An antibody Fv against a bacterial iron-molybdenum cofactor biosynthesis domain

The surface this Fv covers takes in the ends of two helices, the glycine-containing loops that follow them, and neighbouring strand residues. It is largely polar, with several charged side chains and accessible backbone. The target is a bacterial dinitrogenase iron-molybdenum cofactor biosynthesis domain-containing protein. All structures and binding effects here are model predictions, and experiments might show otherwise.

Target sequence: MFKSLFIIMAPDGDPSKHRATITTDKAEVTAVFIEMMNFDQAVDVAKDMVQKQGVQSVYLCAGFTHQAVARIASAVGGRAAVQVARGDVPSTMLAGEILTKEGWFEEEG

Starting Fv: VH: DVQLQESGPGLVKPSQSLSLTCTVTGYSITSRYEWNWIRQFPGNKLEWMGYINYDGSTSYNPSLKSRISITRDTSKNQFFLQLNSVTTEDTATYYCAIPIGYDAYWGQGTLVTVSA VL: DIVLTQSPTIMSVSPGEKVTLTCSASSSDKYASVYWYQQKPGSSPKVWIYSTSNLASGVPARFSGSGSGTSYSLTISSMEAEDAASYFCLQDNGDVRTFGGGTKLELK

Backbone model:
């Protein structure tokens, strides 16, 4: 069984509530939302899933900073693969525009 | 296919240092894994001694921390155990291993006897 | 420091009987999980169960693992002669590891 974890972000992400697991005969993937830019949550989720659930590969969405990736790799990289999605410039710009229109970057005030 | 092989002196005198080498073939020690030393005493009890991580960082059993050192030579694909100030209670079979994870790999072990 | 206690030290079981081996930790760690190793005389330990409940490759389906917090177990649903061996638990907290004292499982 190959077990993997995707960590993704949303402004209202809550890793205790927003997760789903899909399983085949050969693979299990769990997707978990964290609160946007809350990299302490990301480290906690990665450590918990790798240690307690036997996750072997962690995929991080494109919103993870290099420093955040390094934190996760330091925490679990001796036991699990740590990989990051990267987009090209046109795709990153389009995603940013869409997220702006959906209100992901609005300040409270 | 990861293979680990322990080597070193089988007899060490009390108060001296125990030094062992783990030679790794089939995989680079800098690519992945925590590279561990584990020993098994004559009564079959196992003790985790410590590891050197693929990035060179180390972790040690708190009970051994004052006298243990784990190092590596990445050009030879080897990692090493040094245990200082040994006593007869350090007589054991010493393993180098990757005991944690989806796959586990153990060397065949080498007996080290501490005797005058 | 964490102490892992395995009880009993020796267990004799008839073929076909259910076996439960226990592993108790002196304290709970948020990230801790338990591994189980099988060892036969003259051989290195082999991982049997990883991350509490996952069977290692080639381990028969009659084995299972469970537990959380300070209490963990390895269960054999029906004892077979080939299962006679020593079994060790190991707690891994992501940094430090501690072995239990082991249980020798014998065929009656």
């Amino acid at each position: 069984m190959f077990k993997s974890l995707f960590i993704i972000m949303a402004p209202d992400g809550d890793p205790s509530k927003h997760r789903a697991t899909i399983t085949t005969d050969k693979a299990e993937v769990t997707a978990v939302f964290i609160e946007m830019m809350n990299f302490d949550q990301a480290v906690d989720v990665a450590k918990d899933m790798v240690q307690k659930q036997g996750v072997q590969s962690v995929y991080l969405c494109a919103g993870f900073t290099h420093q955040a990736v390094a934190r996760i790799a330091s925490a679990v990289g001796g036991r699990a693969a740590v990989q990051v999605a990267r987009g090209d410039v046109p795709s990153t710009m389009l995603a940013g525009e869409i997220l702006t229109k959906e209100g992901w970057f609005e300040e409270e005030g | 296919d990861v293979q680990l092989q322990e080597s070193g002196p089988g007899l060490v005198k009390p108060s001296q240092s125990l030094s062992l080498t783990c030679t790794v073939t089939g995989y680079s020690i800098t690519s992945r894994y925590e590279w561990n030393w584990i020993r098994q005493f004559p009564g079959n009890k196992l003790e985790w001694m410590g590891y050197i991580n693929y990035d060179g960082s180390t972790s040690y059993n708190p009970s051994l921390k004052s006298r243990i050192s784990i190092t590596r030579d990445t050009s030879k694909n080897q990692f090493f155990l040094q245990l200082n100030s040994v006593t007869t209670e350090d007589t054991a079979t010493y393993y180098c291993a990757i005991p944690i994870g989806y796959d586990a790999y153990w060397g065949q072990g080498t007996l080290v006897t501490v005797s005058a | 420091d964490i102490v892992l206690t395995q009880s009993p030290t020796i267990m004799s079981v008839s073929p076909g009987e259910k076996v439960t081996l226990t592993c108790s930790a002196s304290s709970s760690d948020k990230y801790a999980s338990v591994y189980w190793y099988q060892q036969k005389p003259g051989s290195s330990p082999k991982v049997w169960i990883y991350s509490t409940s996952n069977l290692a490759s080639g381990v028969p389906a009659r084995f299972s693992g469970s537990g959380s917090g300070t209490s963990y177990s390895l269960t054999i649903s029906s004892m077979e002669a080939e299962d006679a061996a020593s079994y060790f638990c190991l707690q891994d907290n992501g940094d430090v590891r501690t072995f239990g004292g082991g249980t020798k499982l014998e065929l009656k």

Numbering is sequential along each chain. Binder residues are marked VH or VL, and unmarked residues belong to the target. The starting design is the current lead until a mutant beats it.

The first mutant is VL Asp95Glu, in CDR-L3, where the aspartate only grazes Arg79. It is inferior by the score, and the model cannot place it reliably. So faint a contact does not explain why a longer acid should hurt.

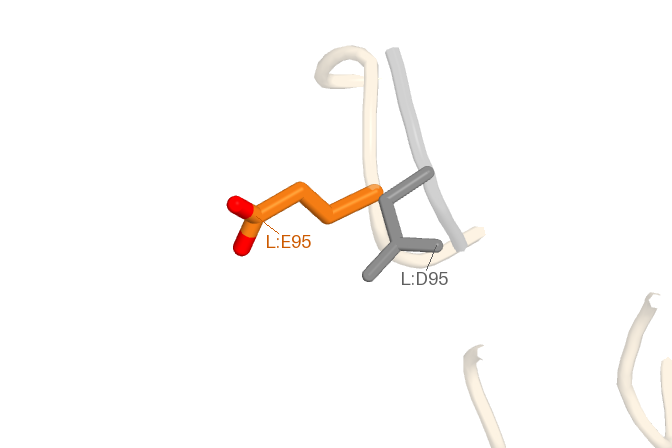
VL Asp95Glu, with no target residue near enough to draw; close-ups show old side chains in gray, new ones in orange and target residues in blue. Only one of the repeated predictions is pictured each time, with dashes for its possible hydrogen bonds; the text counts only contacts that most of the models share.

VL Asn54Tyr replaces a CDR-L2 amide that hydrogen-bonds to Lys3. The score rates it inferior, and no dependable pose emerges. Losing that bond may contribute, though the cause is uncertain.

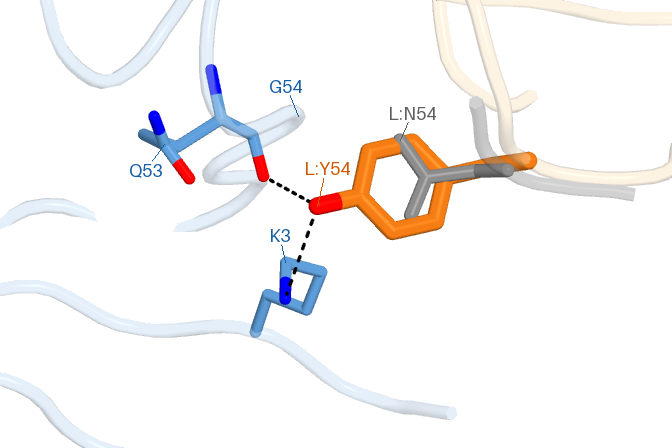
VL Asn54Tyr beside Lys3, Gln53 and Gly54.

VL Ser33Leu changes a CDR-L1 serine that hydrogen-bonds to the backbone of Gln51, near the end of a helix. This mutant is also inferior, with uncertain docking. Leucine has no hydroxyl to offer and probably needs more room than the helix allows.

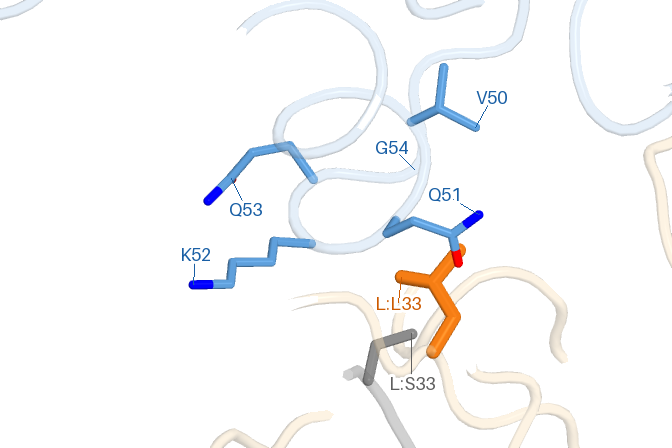
VL Ser33Leu with the target stretch from Val50 to Gly54.

Next comes VH Arg32Lys/Tyr54Asp. The arginine bonds to the backbone of Arg79, and the tyrosine lies against Gly77 and Gly78. By the score the pair is inferior, and its placement is unresolved. Lysine offers fewer hydrogen-bonding options and aspartate has no flat face to lay on glycines, so either could be responsible.

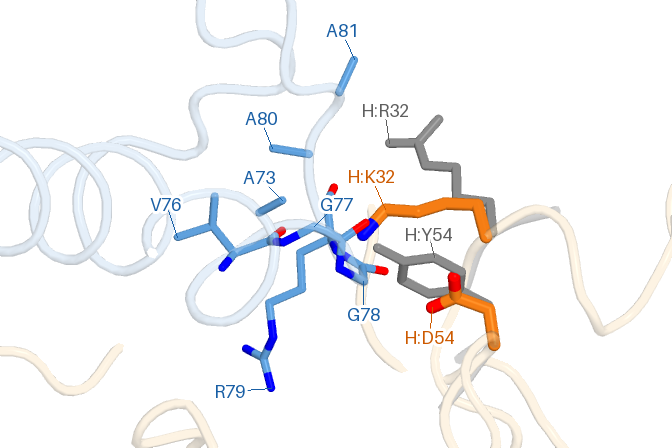
VH Arg32Lys/Tyr54Asp laid onto the earlier pose, near Ala73 and Val76 to Ala81.

VL Asp95Gln removes the charge from the aspartate that brushes Arg79. It proves inferior to the current lead and yields no trustworthy complex. Both longer replacements have now fared poorly, charged or neutral, which may reflect the needs of the CDR loop itself.

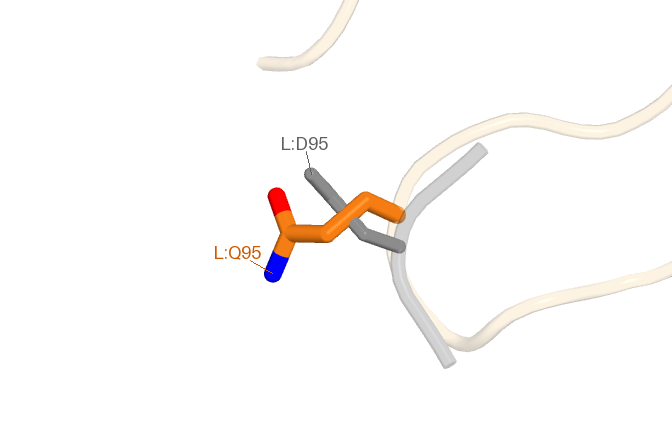
VL Asp95Gln, with no target residue close enough to show.

VH Tyr33Ser/VL Asn54Phe combines a swap at a tyrosine that scarcely reaches Gly78 with one at the asparagine bonded to Lys3. This mutant is superior by the score and becomes the current lead. VL Phe54 rests against Lys3 and Gln53, while VH Ser33 stays marginal. Next door, VH Arg32 gains hydrogen bonds to the backbone of Ala73, Gly77 and Ala80. The smaller neighbour may let the arginine settle, or the new ring may improve the fit, but the credit cannot be divided.

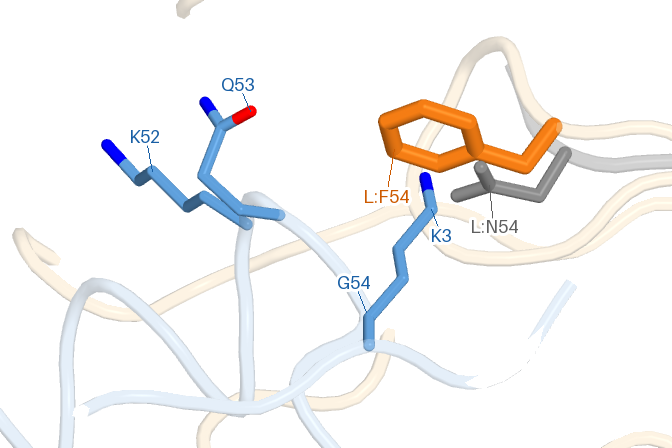
The VL Asn54Phe swap with Lys3, Lys52, Gln53 and Gly54.

In VL Tyr31Ile/Arg97Tyr, the outgoing tyrosine hydrogen-bonds to Asp44, lies along Lys47 and Asp48, and bonds through its backbone to Gln51. The outgoing arginine sits near the like charge of Arg79. The result is far inferior, with no credible pose. Any relief from repulsion is plausibly outweighed by losing the ring and hydroxyl on the helix, although neither swap is tested alone.

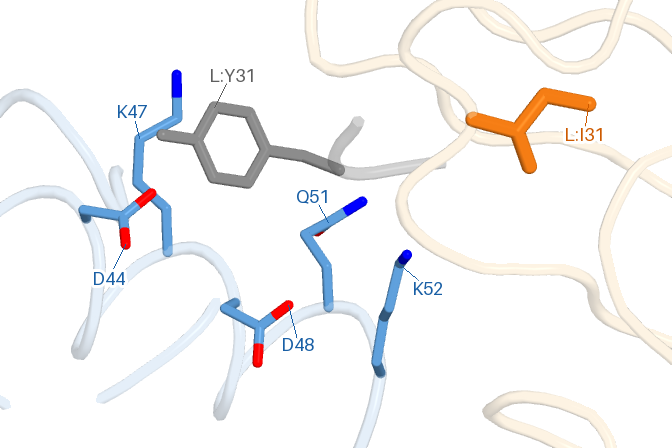
VL Tyr31Ile laid onto the earlier pose, with Asp44, Lys47, Asp48, Gln51 and Lys52.

VH Glu34His alters the CDR-H1 glutamate that lies against Arg79 and forms a salt bridge with it. The score finds it far inferior, and the model no longer settles on a complex. A mostly neutral histidine is presumably a poor partner for the buried positive charge.

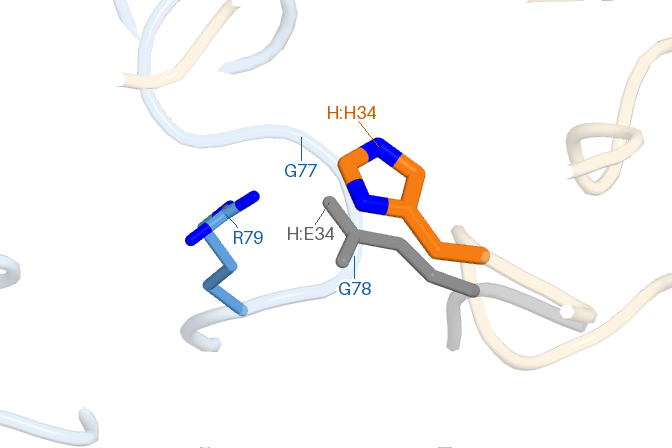
VH Glu34His laid onto the earlier pose, with Gly77, Gly78 and Arg79.

VH Glu34Tyr/Gly101Lys changes the same glutamate along with a CDR-H3 glycine at the fringe of Gln56. It too is far inferior and cannot be positioned with confidence. That fits a need for an acid opposite Arg79, though the lysine may do harm of its own.

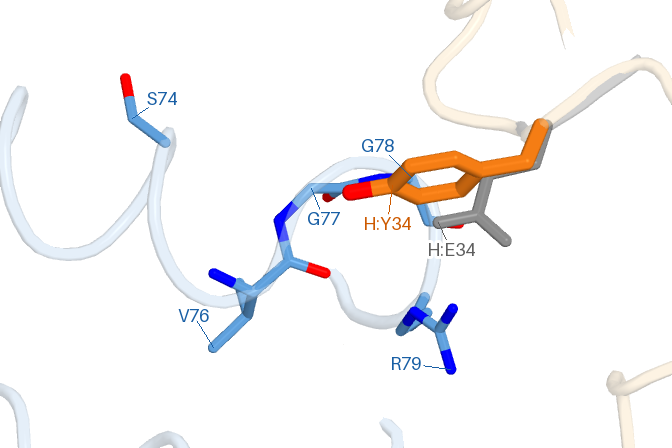
VH Glu34Tyr laid onto the earlier pose, near Ser74 and Val76 to Arg79.

VH Tyr102Leu replaces the CDR-H3 ring that leans on Gln56. By the score this is far inferior to the current lead, and the binding mode is left undefined. A branched, wholly nonpolar side chain seems ill suited to this polar spot.

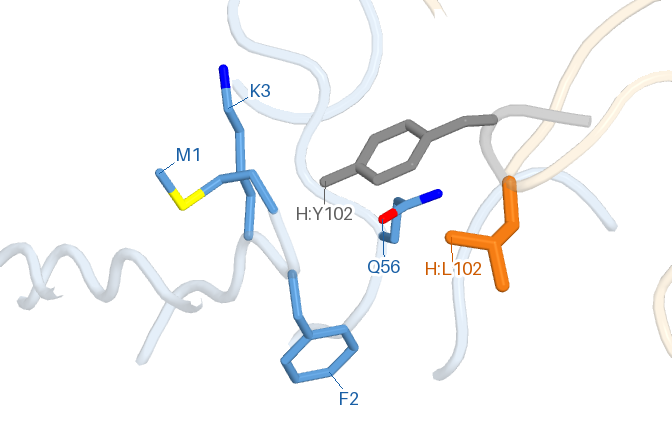
VH Tyr102Leu laid onto the earlier pose, with Met1, Phe2, Lys3 and Gln56.

VH Tyr102Asn puts an amide in place of that same ring on Gln56. It is superior and takes over as the current lead. VH Asn102 hydrogen-bonds to the backbone of Gly54 and nestles against Gly54 and Gln56. Elsewhere, VH Pro99 meets Arg79, VL Tyr35 hydrogen-bonds to it, and VL Tyr31 presses on Asp44. Since asparagine and leucine are similar in size, the difference likely lies in the polar group.

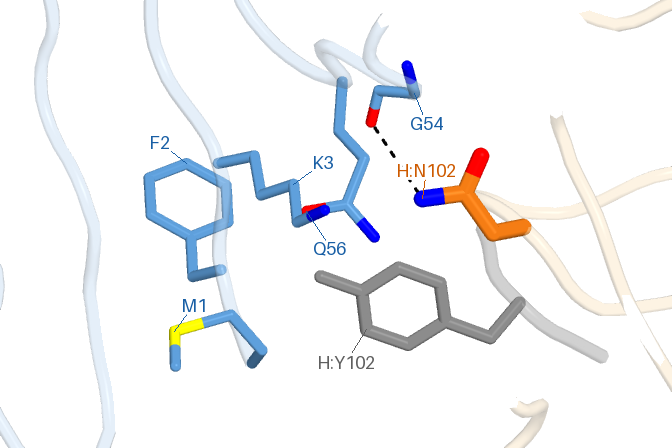
VH Tyr102Asn with Met1, Phe2, Lys3, Gly54 and Gln56.

VH Arg32Gly deletes a side chain that now bonds to the backbone of Ala73, Gly77 and Ala80 and contacts Ala73 and Gly78. The mutant is far inferior by the score, without a reliable pose. The guanidinium probably anchors the Fv by gathering several carbonyls where this helix ends.

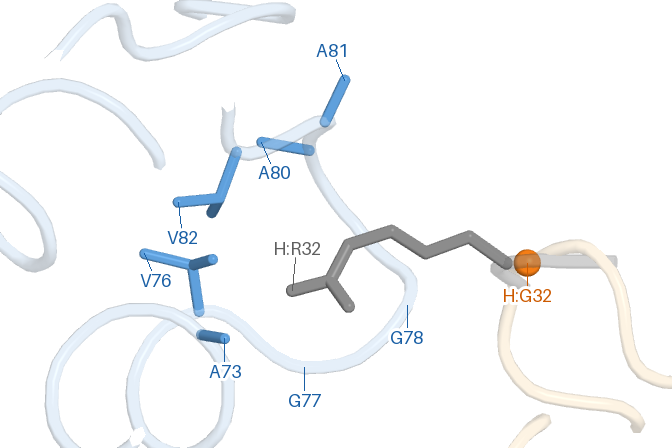
VH Arg32Gly laid onto the earlier pose, near Ala73, Gly77, Gly78 and Ala80.

VL Asn93Asp adds a charge at a CDR-L3 position that just skims Gln51. The score is essentially unchanged, and the current lead stays. The aspartate is equally peripheral, so the charge apparently has little to act on.

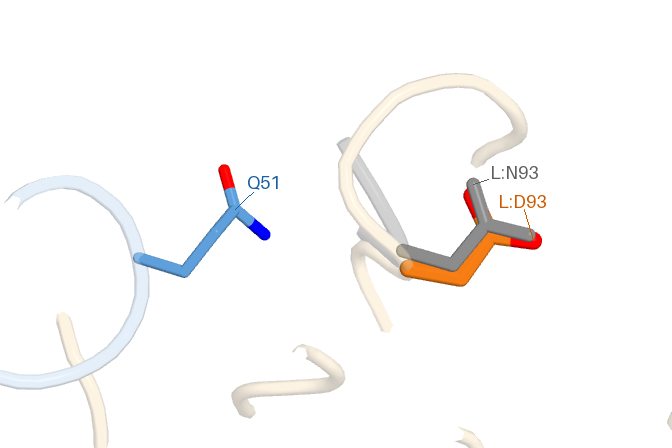
VL Asn93Asp beside Gln51.

VL Tyr50Phe/Ser51Val removes two hydroxyls. The framework tyrosine bonds to Lys3 and covers Gly54, while the CDR-L2 serine bonds to the Gln51 backbone and touches Lys52. This mutant comes out inferior. VL Phe50 makes no lasting contact, and VL Val51 lies against Lys52, Gln53 and Gly54. VH Asn102 gives up Gly54 for a hydrogen bond to Gln56, VH Pro99 leaves Arg79, and VL Tyr31 gains contact with Gln51. The new packing seems not to repay the lost hydrogen bonds, though the two swaps cannot be separated.

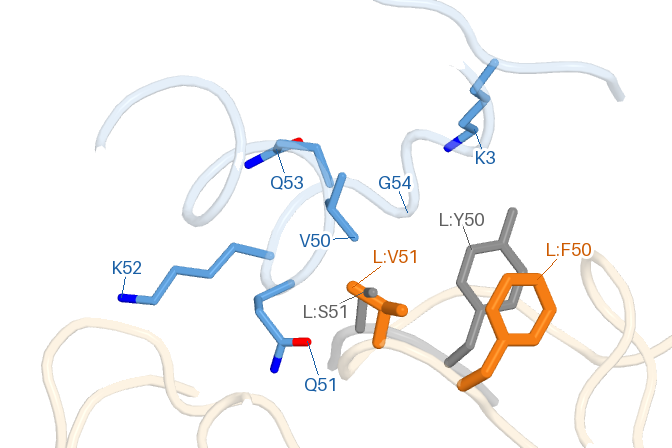
VL Tyr50Phe/Ser51Val with Lys3 and Val50 to Gly54.

VL Ser33Leu returns on the current lead, where the serine both bonds to the Gln51 backbone and fits against that residue. The score judges it far inferior, and docking is again uncertain. The same direction in two backgrounds suggests that this position needs a small polar side chain.

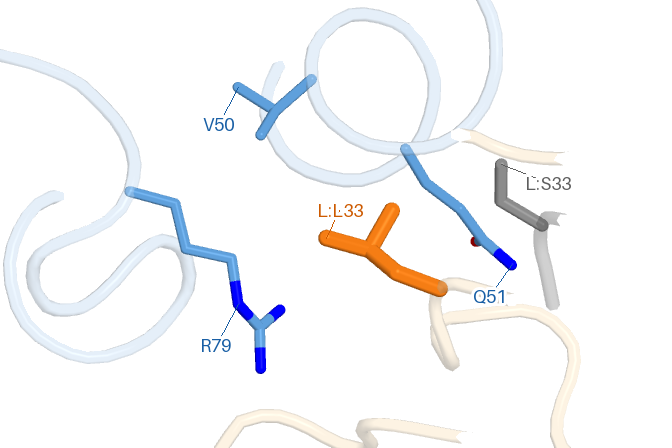
VL Ser33Leu with Val50, Gln51 and Arg79.

VH Ser33Tyr/VL Phe54Tyr restores the tyrosine where serine grazes Gly78, and adds a hydroxyl to the ring resting on Gln53. It is far inferior, and no convincing complex forms. The earlier VL Asn54Tyr mutant carried these same two tyrosines, so it remains open whether the VH bulk, the VL hydroxyl or both are at fault.

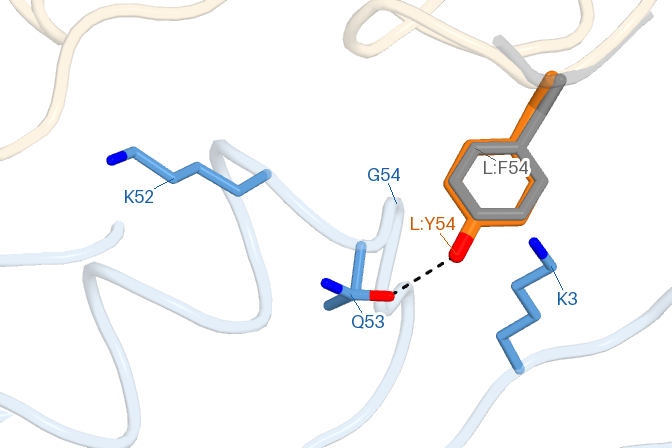
The VL Phe54Tyr swap with Lys3, Lys52, Gln53 and Gly54.

VL Gly94Tyr places a ring at a CDR-L3 glycine that hardly contacts Gln51. By the score it is superior, and it becomes the current lead. VL Tyr94 hydrogen-bonds to the Lys47 backbone and packs among Lys47, Gln51, Val76 and Arg79. It appears to fill an empty groove between the two helices. That seems to outweigh the loss of the VL Lys30 backbone bond to Lys52 and of packing by VH Pro99 on Arg79 and VL Tyr31 on Asp44.

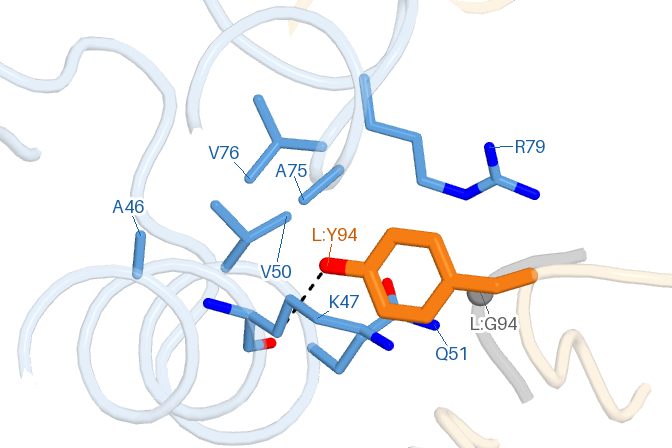
VL Gly94Tyr among Lys47, Val50, Gln51, Val76 and Arg79.

The best design overall therefore carries VH Tyr33Ser/Tyr102Asn and VL Asn54Phe/Gly94Tyr. It is far superior to the start by the score, and its predicted interface is moderately confident.

Final Fv: VH: DVQLQESGPGLVKPSQSLSLTCTVTGYSITSRSEWNWIRQFPGNKLEWMGYINYDGSTSYNPSLKSRISITRDTSKNQFFLQLNSVTTEDTATYYCAIPIGNDAYWGQGTLVTVSA VL: DIVLTQSPTIMSVSPGEKVTLTCSASSSDKYASVYWYQQKPGSSPKVWIYSTSFLASGVPARFSGSGSGTSYSLTISSMEAEDAASYFCLQDNYDVRTFGGGTKLELK

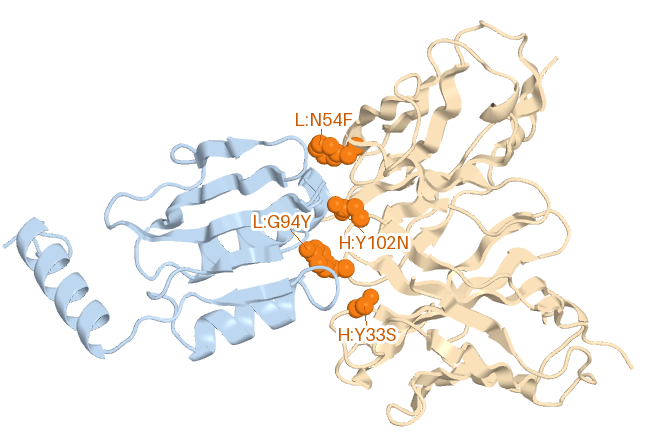
The final complex, with the target in pale blue, the binder in pale orange and side chains that differ from the start as orange spheres.

For this target, the predictions favor polar side chains that reach the backbone at the helix ends: arginine at VH 32 for Ala73, Gly77 and Ala80, serines at VL 33 and VL 51 for Gln51, and asparagine at VH 102 for Gly54. Arg79 is held by the acids VH Glu34 and VL Asp92, and Asp44 by VL Lys30, though the latter two binder residues are never varied. Rings are favored where they have a surface to lie on, with VL Tyr94 between the helices, VL Tyr31 along Lys47 and Asp48, VL Tyr50 by Lys3 and VH Tyr54 on Gly78. VL Phe54 and VH Ser33 are supported only as a pair. The predictions argue against removing the acid at VH 34 or the arginine at VH 32, lengthening VL Asp95, and putting nonpolar side chains where a hydroxyl or amide can bond to the target's backbone.